The target is a DUF2794 domain-containing protein from Alphaproteobacteria, possibly a single domain of it. The starting design is a 64-residue minibinder with two helices and a short strand near its C-terminus, and the modelling cannot say with confidence where it sits on the target. Every structure and binding outcome here comes from computation, not experiment.

Target sequence: MVNLITLKGSRHTSHKLLFSKTELTKILNAYSNGVIKDHWRDYAIDQTGKISIFSIFKNSREKATFCITKRRESNKKLERFSLEYRLRTVEVSSNLDKILKRLENMPKLLKN

Starting design: QSYSDYASASGFSEEEIQDIVSSLEKKAKEVKDDPEKREFFIAMPESIIEYVENNESIRFKLSQ

Each candidate makes substitutions in the binder and is compared with the working design, the best one so far.

We begin with Phe12Tyr + Ile48Leu + Phe60Glu, in a loop, the second helix and the strand. None of the old residues has a reliable contact to lose. When it comes to this trio, predicted binding gets worse. The binder remains unplaced, so we cannot tell which substitution is responsible.

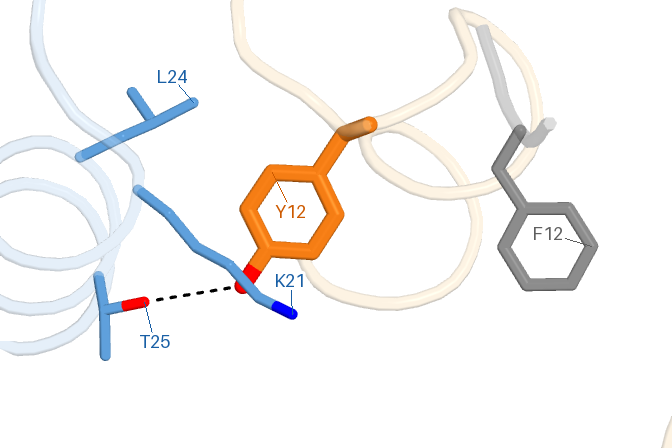
Phe12Tyr near target Lys21, Leu24 and Thr25, with the old binder laid onto the new pose, the old side chain gray, the new one orange and target residues blue. Only one of the repeated predictions is pictured each time, with dashes for its possible hydrogen bonds; the discussion ignores those that don't recur across predictions.

Glu56Pro alters the loop just before the strand, where the glutamate has no known partner. With proline, the binder's modelled hold loosens. Proline restricts the backbone and removes an amide hydrogen, but without a dependable pose that explanation is a guess.

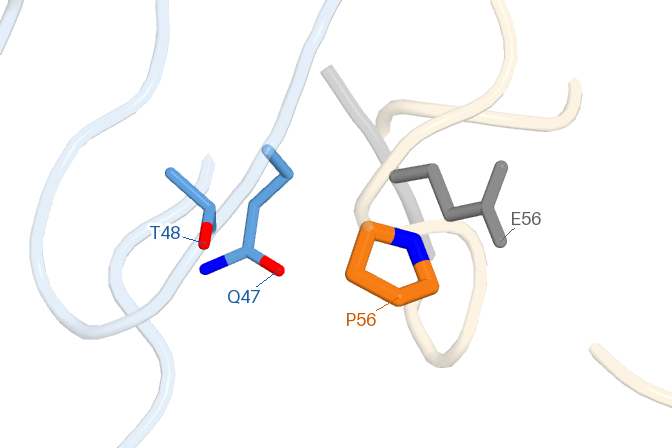
Glu56Pro near target Gln47 and Thr48, with the old binder laid onto the new pose.

Phe40Ile + Met44Gln + Arg59Phe changes two hydrophobic residues in the second helix and a charged one in the strand, all without established contacts. For this binder, the combination is predicted to hinder binding. No reliable interface emerges to explain why.

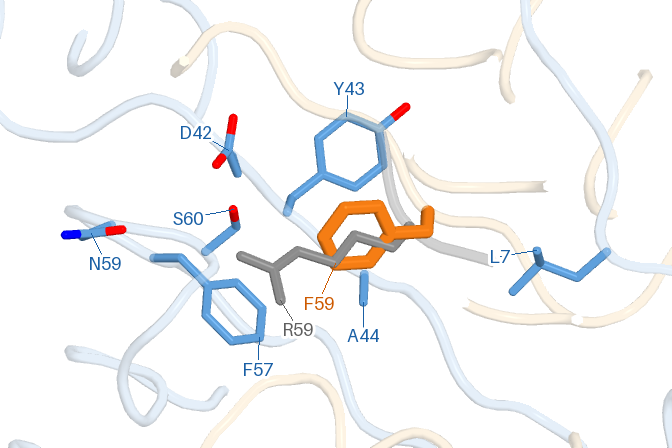
Arg59Phe with target residues including Asp42, Tyr43, Ala44 and Phe57.

Leu62Ile moves a side-chain branch closer to the backbone in the C-terminal loop, whose placement on the target is unknown. Introducing it decreases predicted affinity. The pose is still uncertain, leaving the cause open.

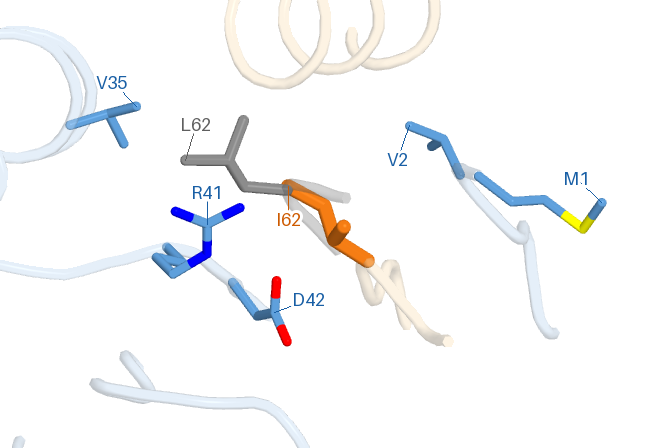
Leu62Ile with target residues including Val35, Arg41 and Asp42.

Tyr51Phe removes a hydroxyl from the second helix, where the tyrosine has no assignable partner. What it does is reduce computed binding. A lost hydrogen bond is conceivable, but neither version docks clearly enough to show one.

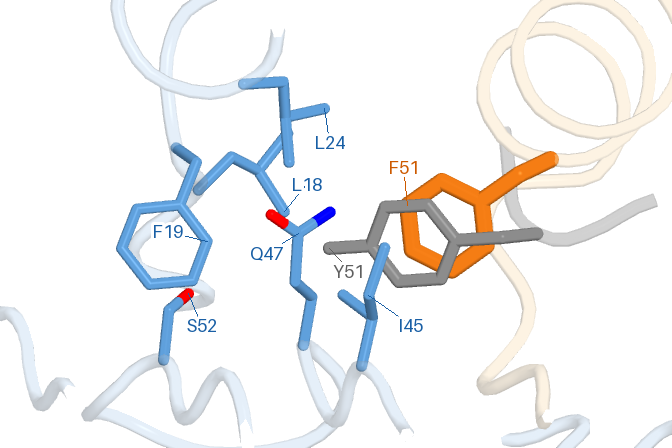
Tyr51Phe among target Leu18, Phe19, Leu24, Ile45, Gln47 and Ser52.

Next, the binder is changed by Ser23Asn + Lys27Glu + Arg59Val, at two positions in the first helix and one in the strand, none with trustworthy contacts. What follows for predicted binding is impairment. Two positive charges go and a negative one arrives, but no settled pose links this to the result. The starting design remains the working design.

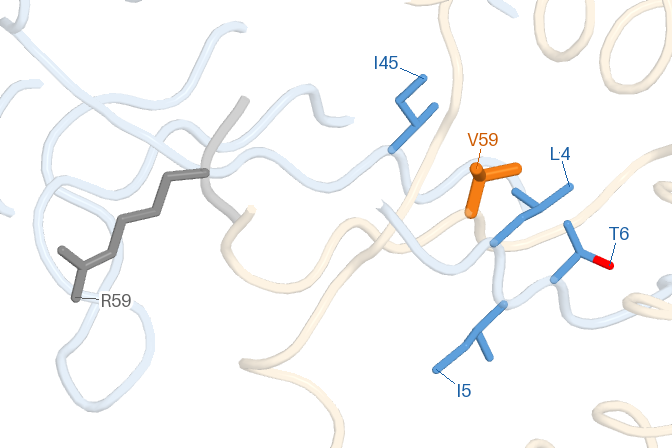
Arg59Val near target Leu4, Ile5, Thr6 and Ile45, with the old binder laid onto the new pose.

Phe60Gly + Lys61Ser + Ser63Ala shrinks three residues in the strand and the loop after it, again with no established partners. Now, when it comes to these substitutions, predicted binding gets far better, and a well-defined pose appears. Gly60 forms a backbone-to-backbone hydrogen bond with target Tyr43, Ser61 hydrogen-bonds to target Asp42, and Ala63 grazes target Arg41. Removing bulk may let the binder's strand lie alongside the target's and pair as in a β-sheet, though no single substitution can take the credit. This becomes the working design.

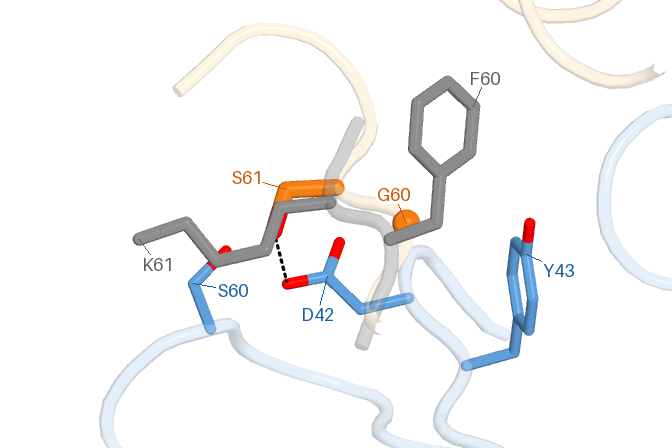
Phe60Gly and Lys61Ser with target Asp42, Tyr43 and Ser60.

Ser10Met replaces a loop serine that only brushes target Leu18. With methionine, the predicted hold is essentially unchanged. The longer side chain finds no lasting partner, which suggests that this position contributes little. We keep the serine.

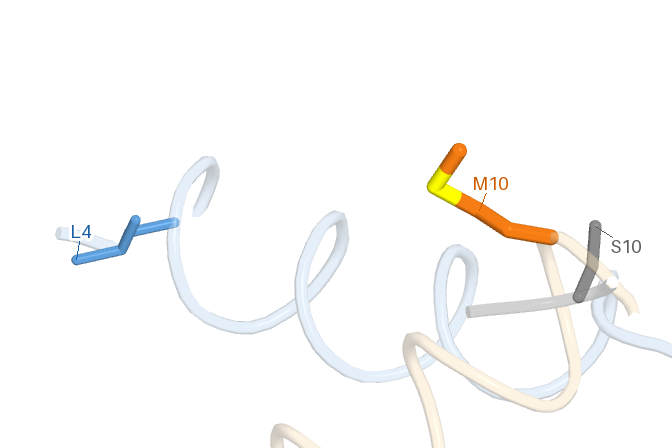
Ser10Met with target Leu4.

Phe12Tyr + Glu16Asp + Phe41Tyr alters three interface residues. Phe12 rests on target Ser20, Lys21 and Leu24, Glu16 in the first helix leans on target Lys21, and Phe41 in the second covers target Ser32, Val35 and Ile36. For this binder, the set is predicted to hinder binding severely. The defined pose is lost. The shorter aspartate may fall short of the lysine, or a hydroxyl at 41 may suit its largely hydrophobic patch poorly, but these effects cannot be separated.

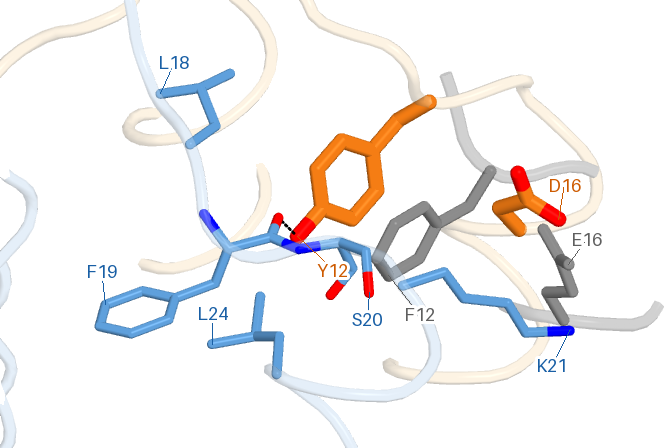
Phe12Tyr and Glu16Asp with target Leu18, Phe19, Ser20, Lys21 and Leu24.

In Asp19Glu + Asn54Gly + Ile58Val, the old aspartate forms a salt bridge with target Lys21 and the loop asparagine has no stable partner. The strand isoleucine lies against target Tyr43 and Ile45, pairing backbones with the latter. Introducing the three increases predicted affinity.

The longer Glu19 keeps the salt bridge and also packs against the lysine, while Gly54 hydrogen-bonds through its backbone to target Lys16. Val58 retains the Ile45 contacts but leaves Tyr43. Elsewhere, binder Ser47 gains a hydrogen bond to target Tyr43 and binder Tyr51 engages target Leu18 and Phe19, although binder Ile48 and Ser57 each lose some packing. The gain may come from this general resettling, and all three substitutions are carried forward.

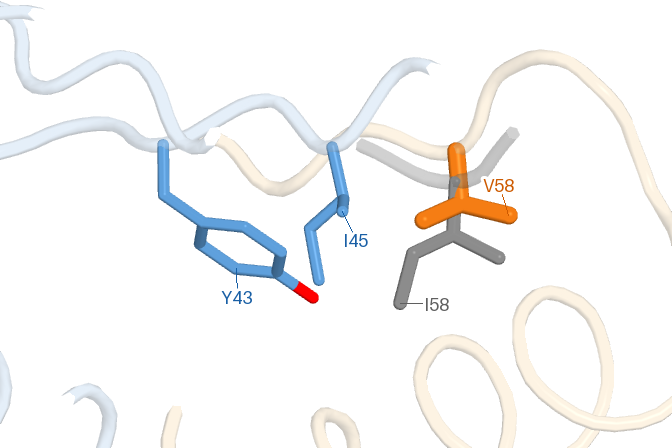
Ile58Val with target Tyr43 and Ile45.

Phe12Leu + Lys37Ile + Met44Val removes the ring lying on target Ser20, Lys21 and Leu24, along with two contact residues of the second helix. Lys37 forms a salt bridge with target Asp38 and hydrogen-bonds to the backbone of target Val35 and Ile36, while Met44 nestles against target Tyr31 and Tyr43. What this does is sharply reduce predicted binding. The binder can no longer be placed reliably. Isoleucine cannot make the lysine's polar bonds and valine lacks methionine's reach, so there are several plausible causes. The candidate is dropped.

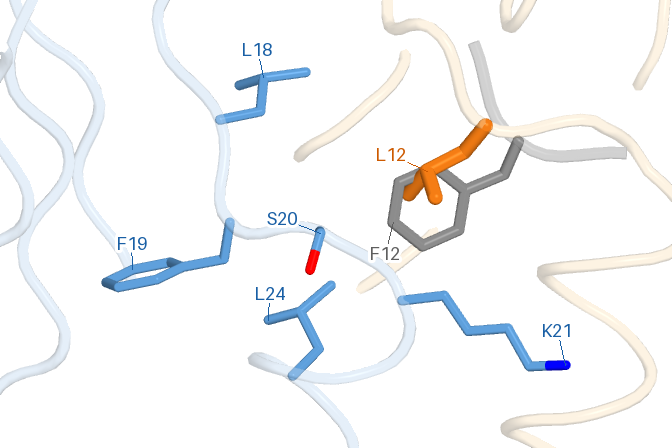
Phe12Leu with target Leu18, Phe19, Ser20, Lys21 and Leu24.

The binder is next changed by Phe12Trp, enlarging that same ring against target Ser20, Lys21 and Leu24. What follows for computed binding is no net effect. Tryptophan keeps the packing and hydrogen-bonds to the backbone of target Phe19, while binder Ile20 and Ile48 pick up contacts on the target's helix. The larger ring seems to fit, but the extra contacts bring no clear benefit, and phenylalanine stays.

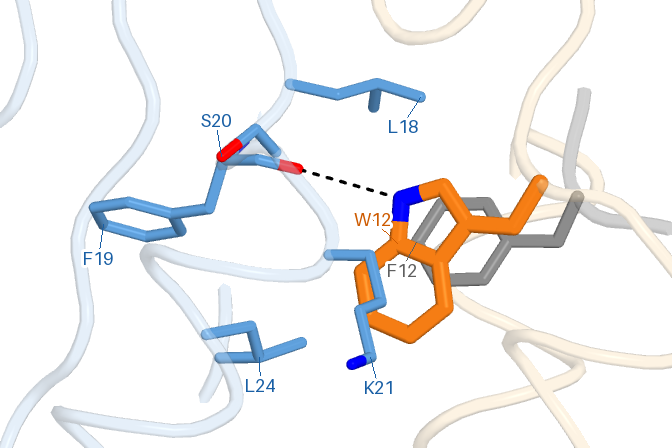
Phe12Trp with target Leu18, Phe19, Ser20, Lys21 and Leu24.

Phe12Tyr, on its own, adds a hydroxyl to the ring on target Ser20, Lys21 and Leu24. When it comes to this substitution, predicted binding gets better. Tyr12 preserves the packing and hydrogen-bonds to the backbone of target Phe19, Ser20 and Lys21. A hydroxyl can both donate and accept hydrogen bonds, which may suit this stretch of backbone better than tryptophan's donor-only nitrogen. Tyr12 joins the working design. Its two earlier appearances probably suffered from the accompanying substitutions or the different background, which is why a change is worth testing alone.

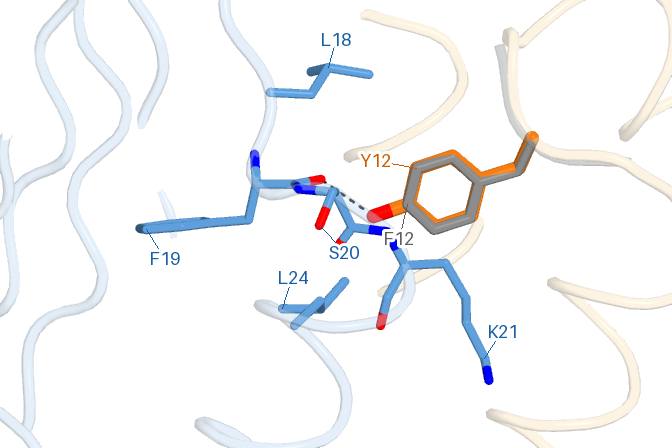
Phe12Tyr with target Leu18, Phe19, Ser20, Lys21 and Leu24.

Tyr51Arg replaces a ring that lies among target Leu18, Phe19, Leu24, Ile45 and Gln47. The tyrosine also hydrogen-bonds to target Ser52 and the Phe19 backbone, and through its own backbone to target Gln47. With arginine, the predicted hold loosens greatly. Arg51 merely skims Gln47, and binder Tyr12 loses several contacts too. New polar bonds from binder Arg59 and Ser61 do not compensate. A flexible, charged side chain is probably a poor match for this mostly hydrophobic pocket, so tyrosine stays.

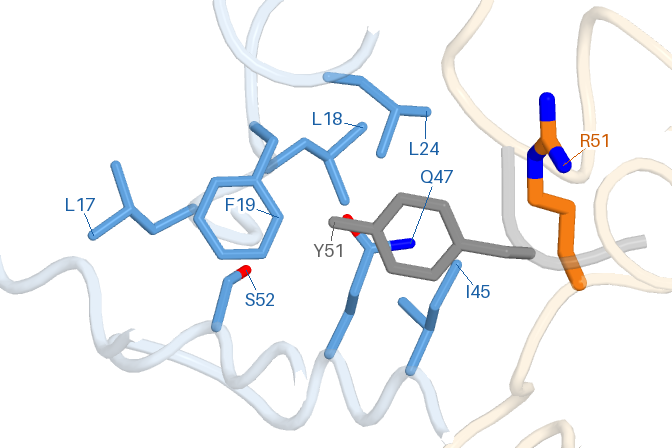
Tyr51Arg among target Leu17, Leu18, Phe19, Leu24, Ile45, Gln47 and Ser52.

Ser23Phe + Lys29Glu + Glu46Lys changes three helical residues that make no persistent contact with the target. For this binder, the combination is predicted to help binding. Phe23 reaches across to target Leu28 and Asn29, while binder Lys27 gives up its hydrogen bond to that asparagine. Glu29 and Lys46 stay clear of the target. Covering the leucine with a ring is the likeliest source of the gain, though the charge swaps could help indirectly. All three enter the working design.

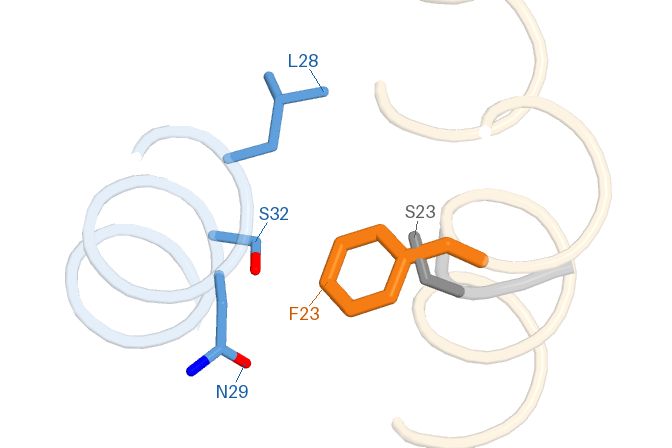
Ser23Phe with target Leu28, Asn29 and Ser32.

In Glu36Gln + Glu53Gln + Val58Phe, Glu36 of the second helix forms a salt bridge with target Arg41, Glu53 has no regular partner, and Val58 both packs and pairs backbones with target Ile45. Introducing these substitutions decreases predicted affinity. Neither glutamine engages the target, and Phe58 only brushes target Tyr43, Ala44 and Ile45. The backbone bond to Ile45 disappears, as do those from binder Asn55 and Glu56 to target Gln47. The ring may be prying the strands apart, and the lost salt bridge may add to the cost. The working design stands.

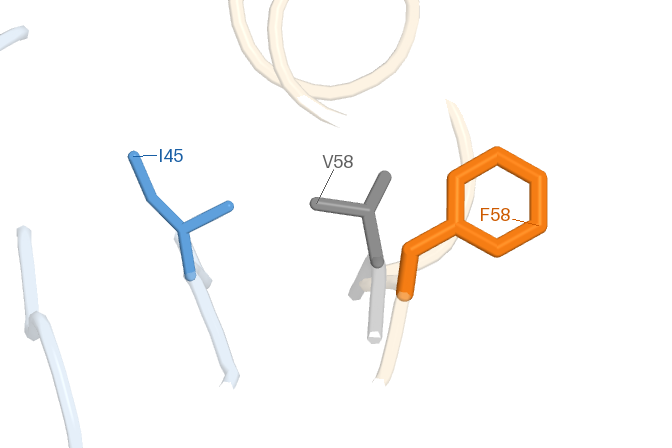
Val58Phe with target Ile45.

Glu14Trp + Glu56Gln + Leu62His starts from a first-helix glutamate with no lasting contact, a loop glutamate that pairs backbones with target Gln47, and a leucine that rests on target Arg41 and bonds through its backbone to target Asp42. What the set does is reduce predicted binding. Trp14 finds no partner, Gln56 keeps the backbone bond, and His62 adds hydrogen bonds to Arg41 and Asp42 while retaining the leucine's contacts. Binder Phe40 slips off target Val35, but the contacts do not clearly explain the decline. We discard the candidate.

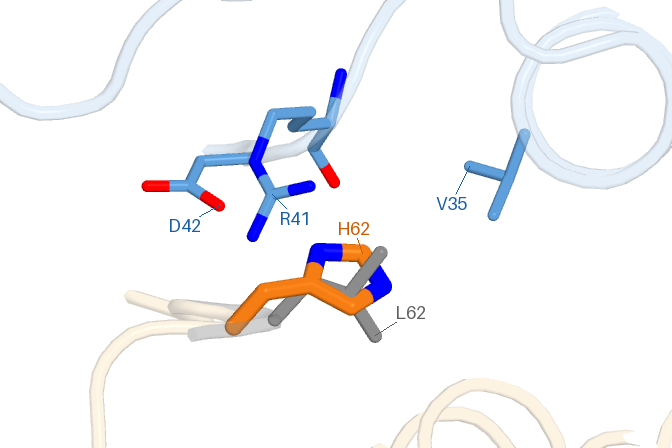
Leu62His with target Val35, Arg41 and Asp42.

The binder is then changed by Ser47Val + Tyr51Trp + Glu53Tyr, all in the second helix. Ser47 touches and hydrogen-bonds to target Tyr43, Tyr51 fills its pocket with bonds to target Phe19, Gln47 and Ser52, and Glu53 is unengaged. What follows for modelled binding is impairment. Val47 and Trp51 still pack, the tryptophan against more residues than before, but the hydrogen bonds at both positions vanish, along with binder Asn55's bond to target Gln47. Tyr53 finds no partner. Packing apparently cannot replace those polar interactions, and the set is left behind.

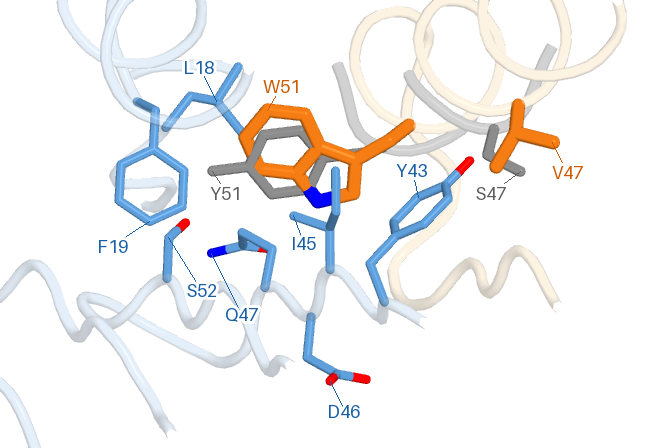
Tyr51Trp and Ser47Val with target residues including Phe19, Tyr43, Ile45, Gln47 and Ser52.

Gln1Phe + Ala9Val + Glu56Asn alters three loop residues, of which only Glu56 holds the target, through backbone pairing with Gln47. When it comes to this trio, predicted binding stays about where it was. Phe1 remains unengaged, Val9 grazes target Ile5 and Thr13, and Asn56 keeps the pairing, which needs no particular side-chain group. Nothing is carried forward.

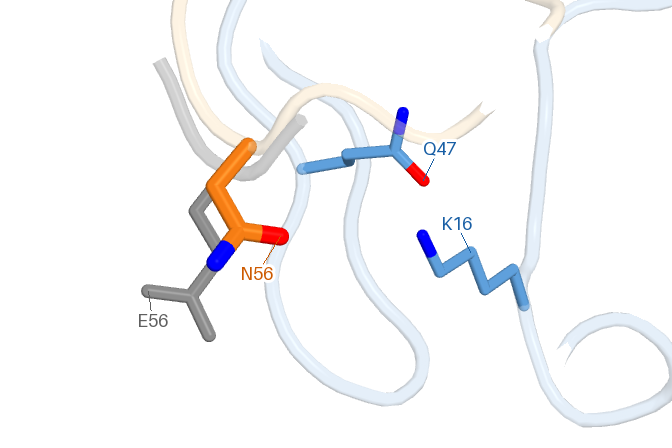
Glu56Asn with target Lys16 and Gln47.

The best design overall carries Phe12Tyr + Asp19Glu + Ser23Phe + Lys29Glu + Glu46Lys + Asn54Gly + Ile58Val + Phe60Gly + Lys61Ser + Ser63Ala. It is predicted to bind far better than the start, with a confidently modelled interface.

Final design: QSYSDYASASGYSEEEIQEIVSFLEKKAEEVKDDPEKREFFIAMPKSIIEYVEGNESVRGSLAQ

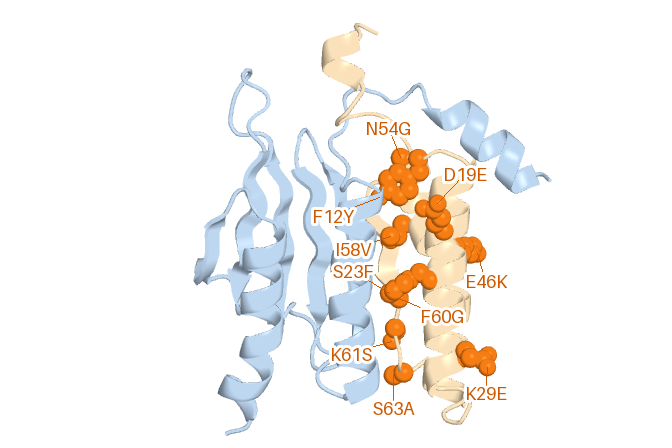
The final complex, with the target pale blue, the binder pale orange and side chains that differ from the start as orange spheres.

For this target, the predictions favor a binder strand that pairs with the target's own, with binder positions 56, 58 and 60 bonding to the backbone of target Gln47, Ile45 and Tyr43. Compact residues appear to suit this edge: valine at 58, glycine at 60 and serine at 61, beside target Asp42. They also favor tyrosines at binder positions 12 and 51, each combining ring packing with hydrogen bonds near target Phe19.

Along the target's helix, the preferred design lays hydrophobic Phe23, Phe40, Phe41, Met44 and Ile48 over the surface from target Leu24 to Ile36, with Ser47 bonding to target Tyr43. Complementary charges border that surface, with binder Glu19, Glu36 and Lys37 meeting target Lys21, Arg41 and Asp38 respectively. Many of these preferences rest on grouped substitutions or on contacts alone, so they are less certain than those at 12 and 51.

The predictions argue against arginine at 51 and, more tentatively, against bulky rings at 58 or 60 and against trading polar bonds at 37, 47 or 51 for packing alone. They show no benefit from larger hydrophobic residues at peripheral positions such as 1, 9 and 10.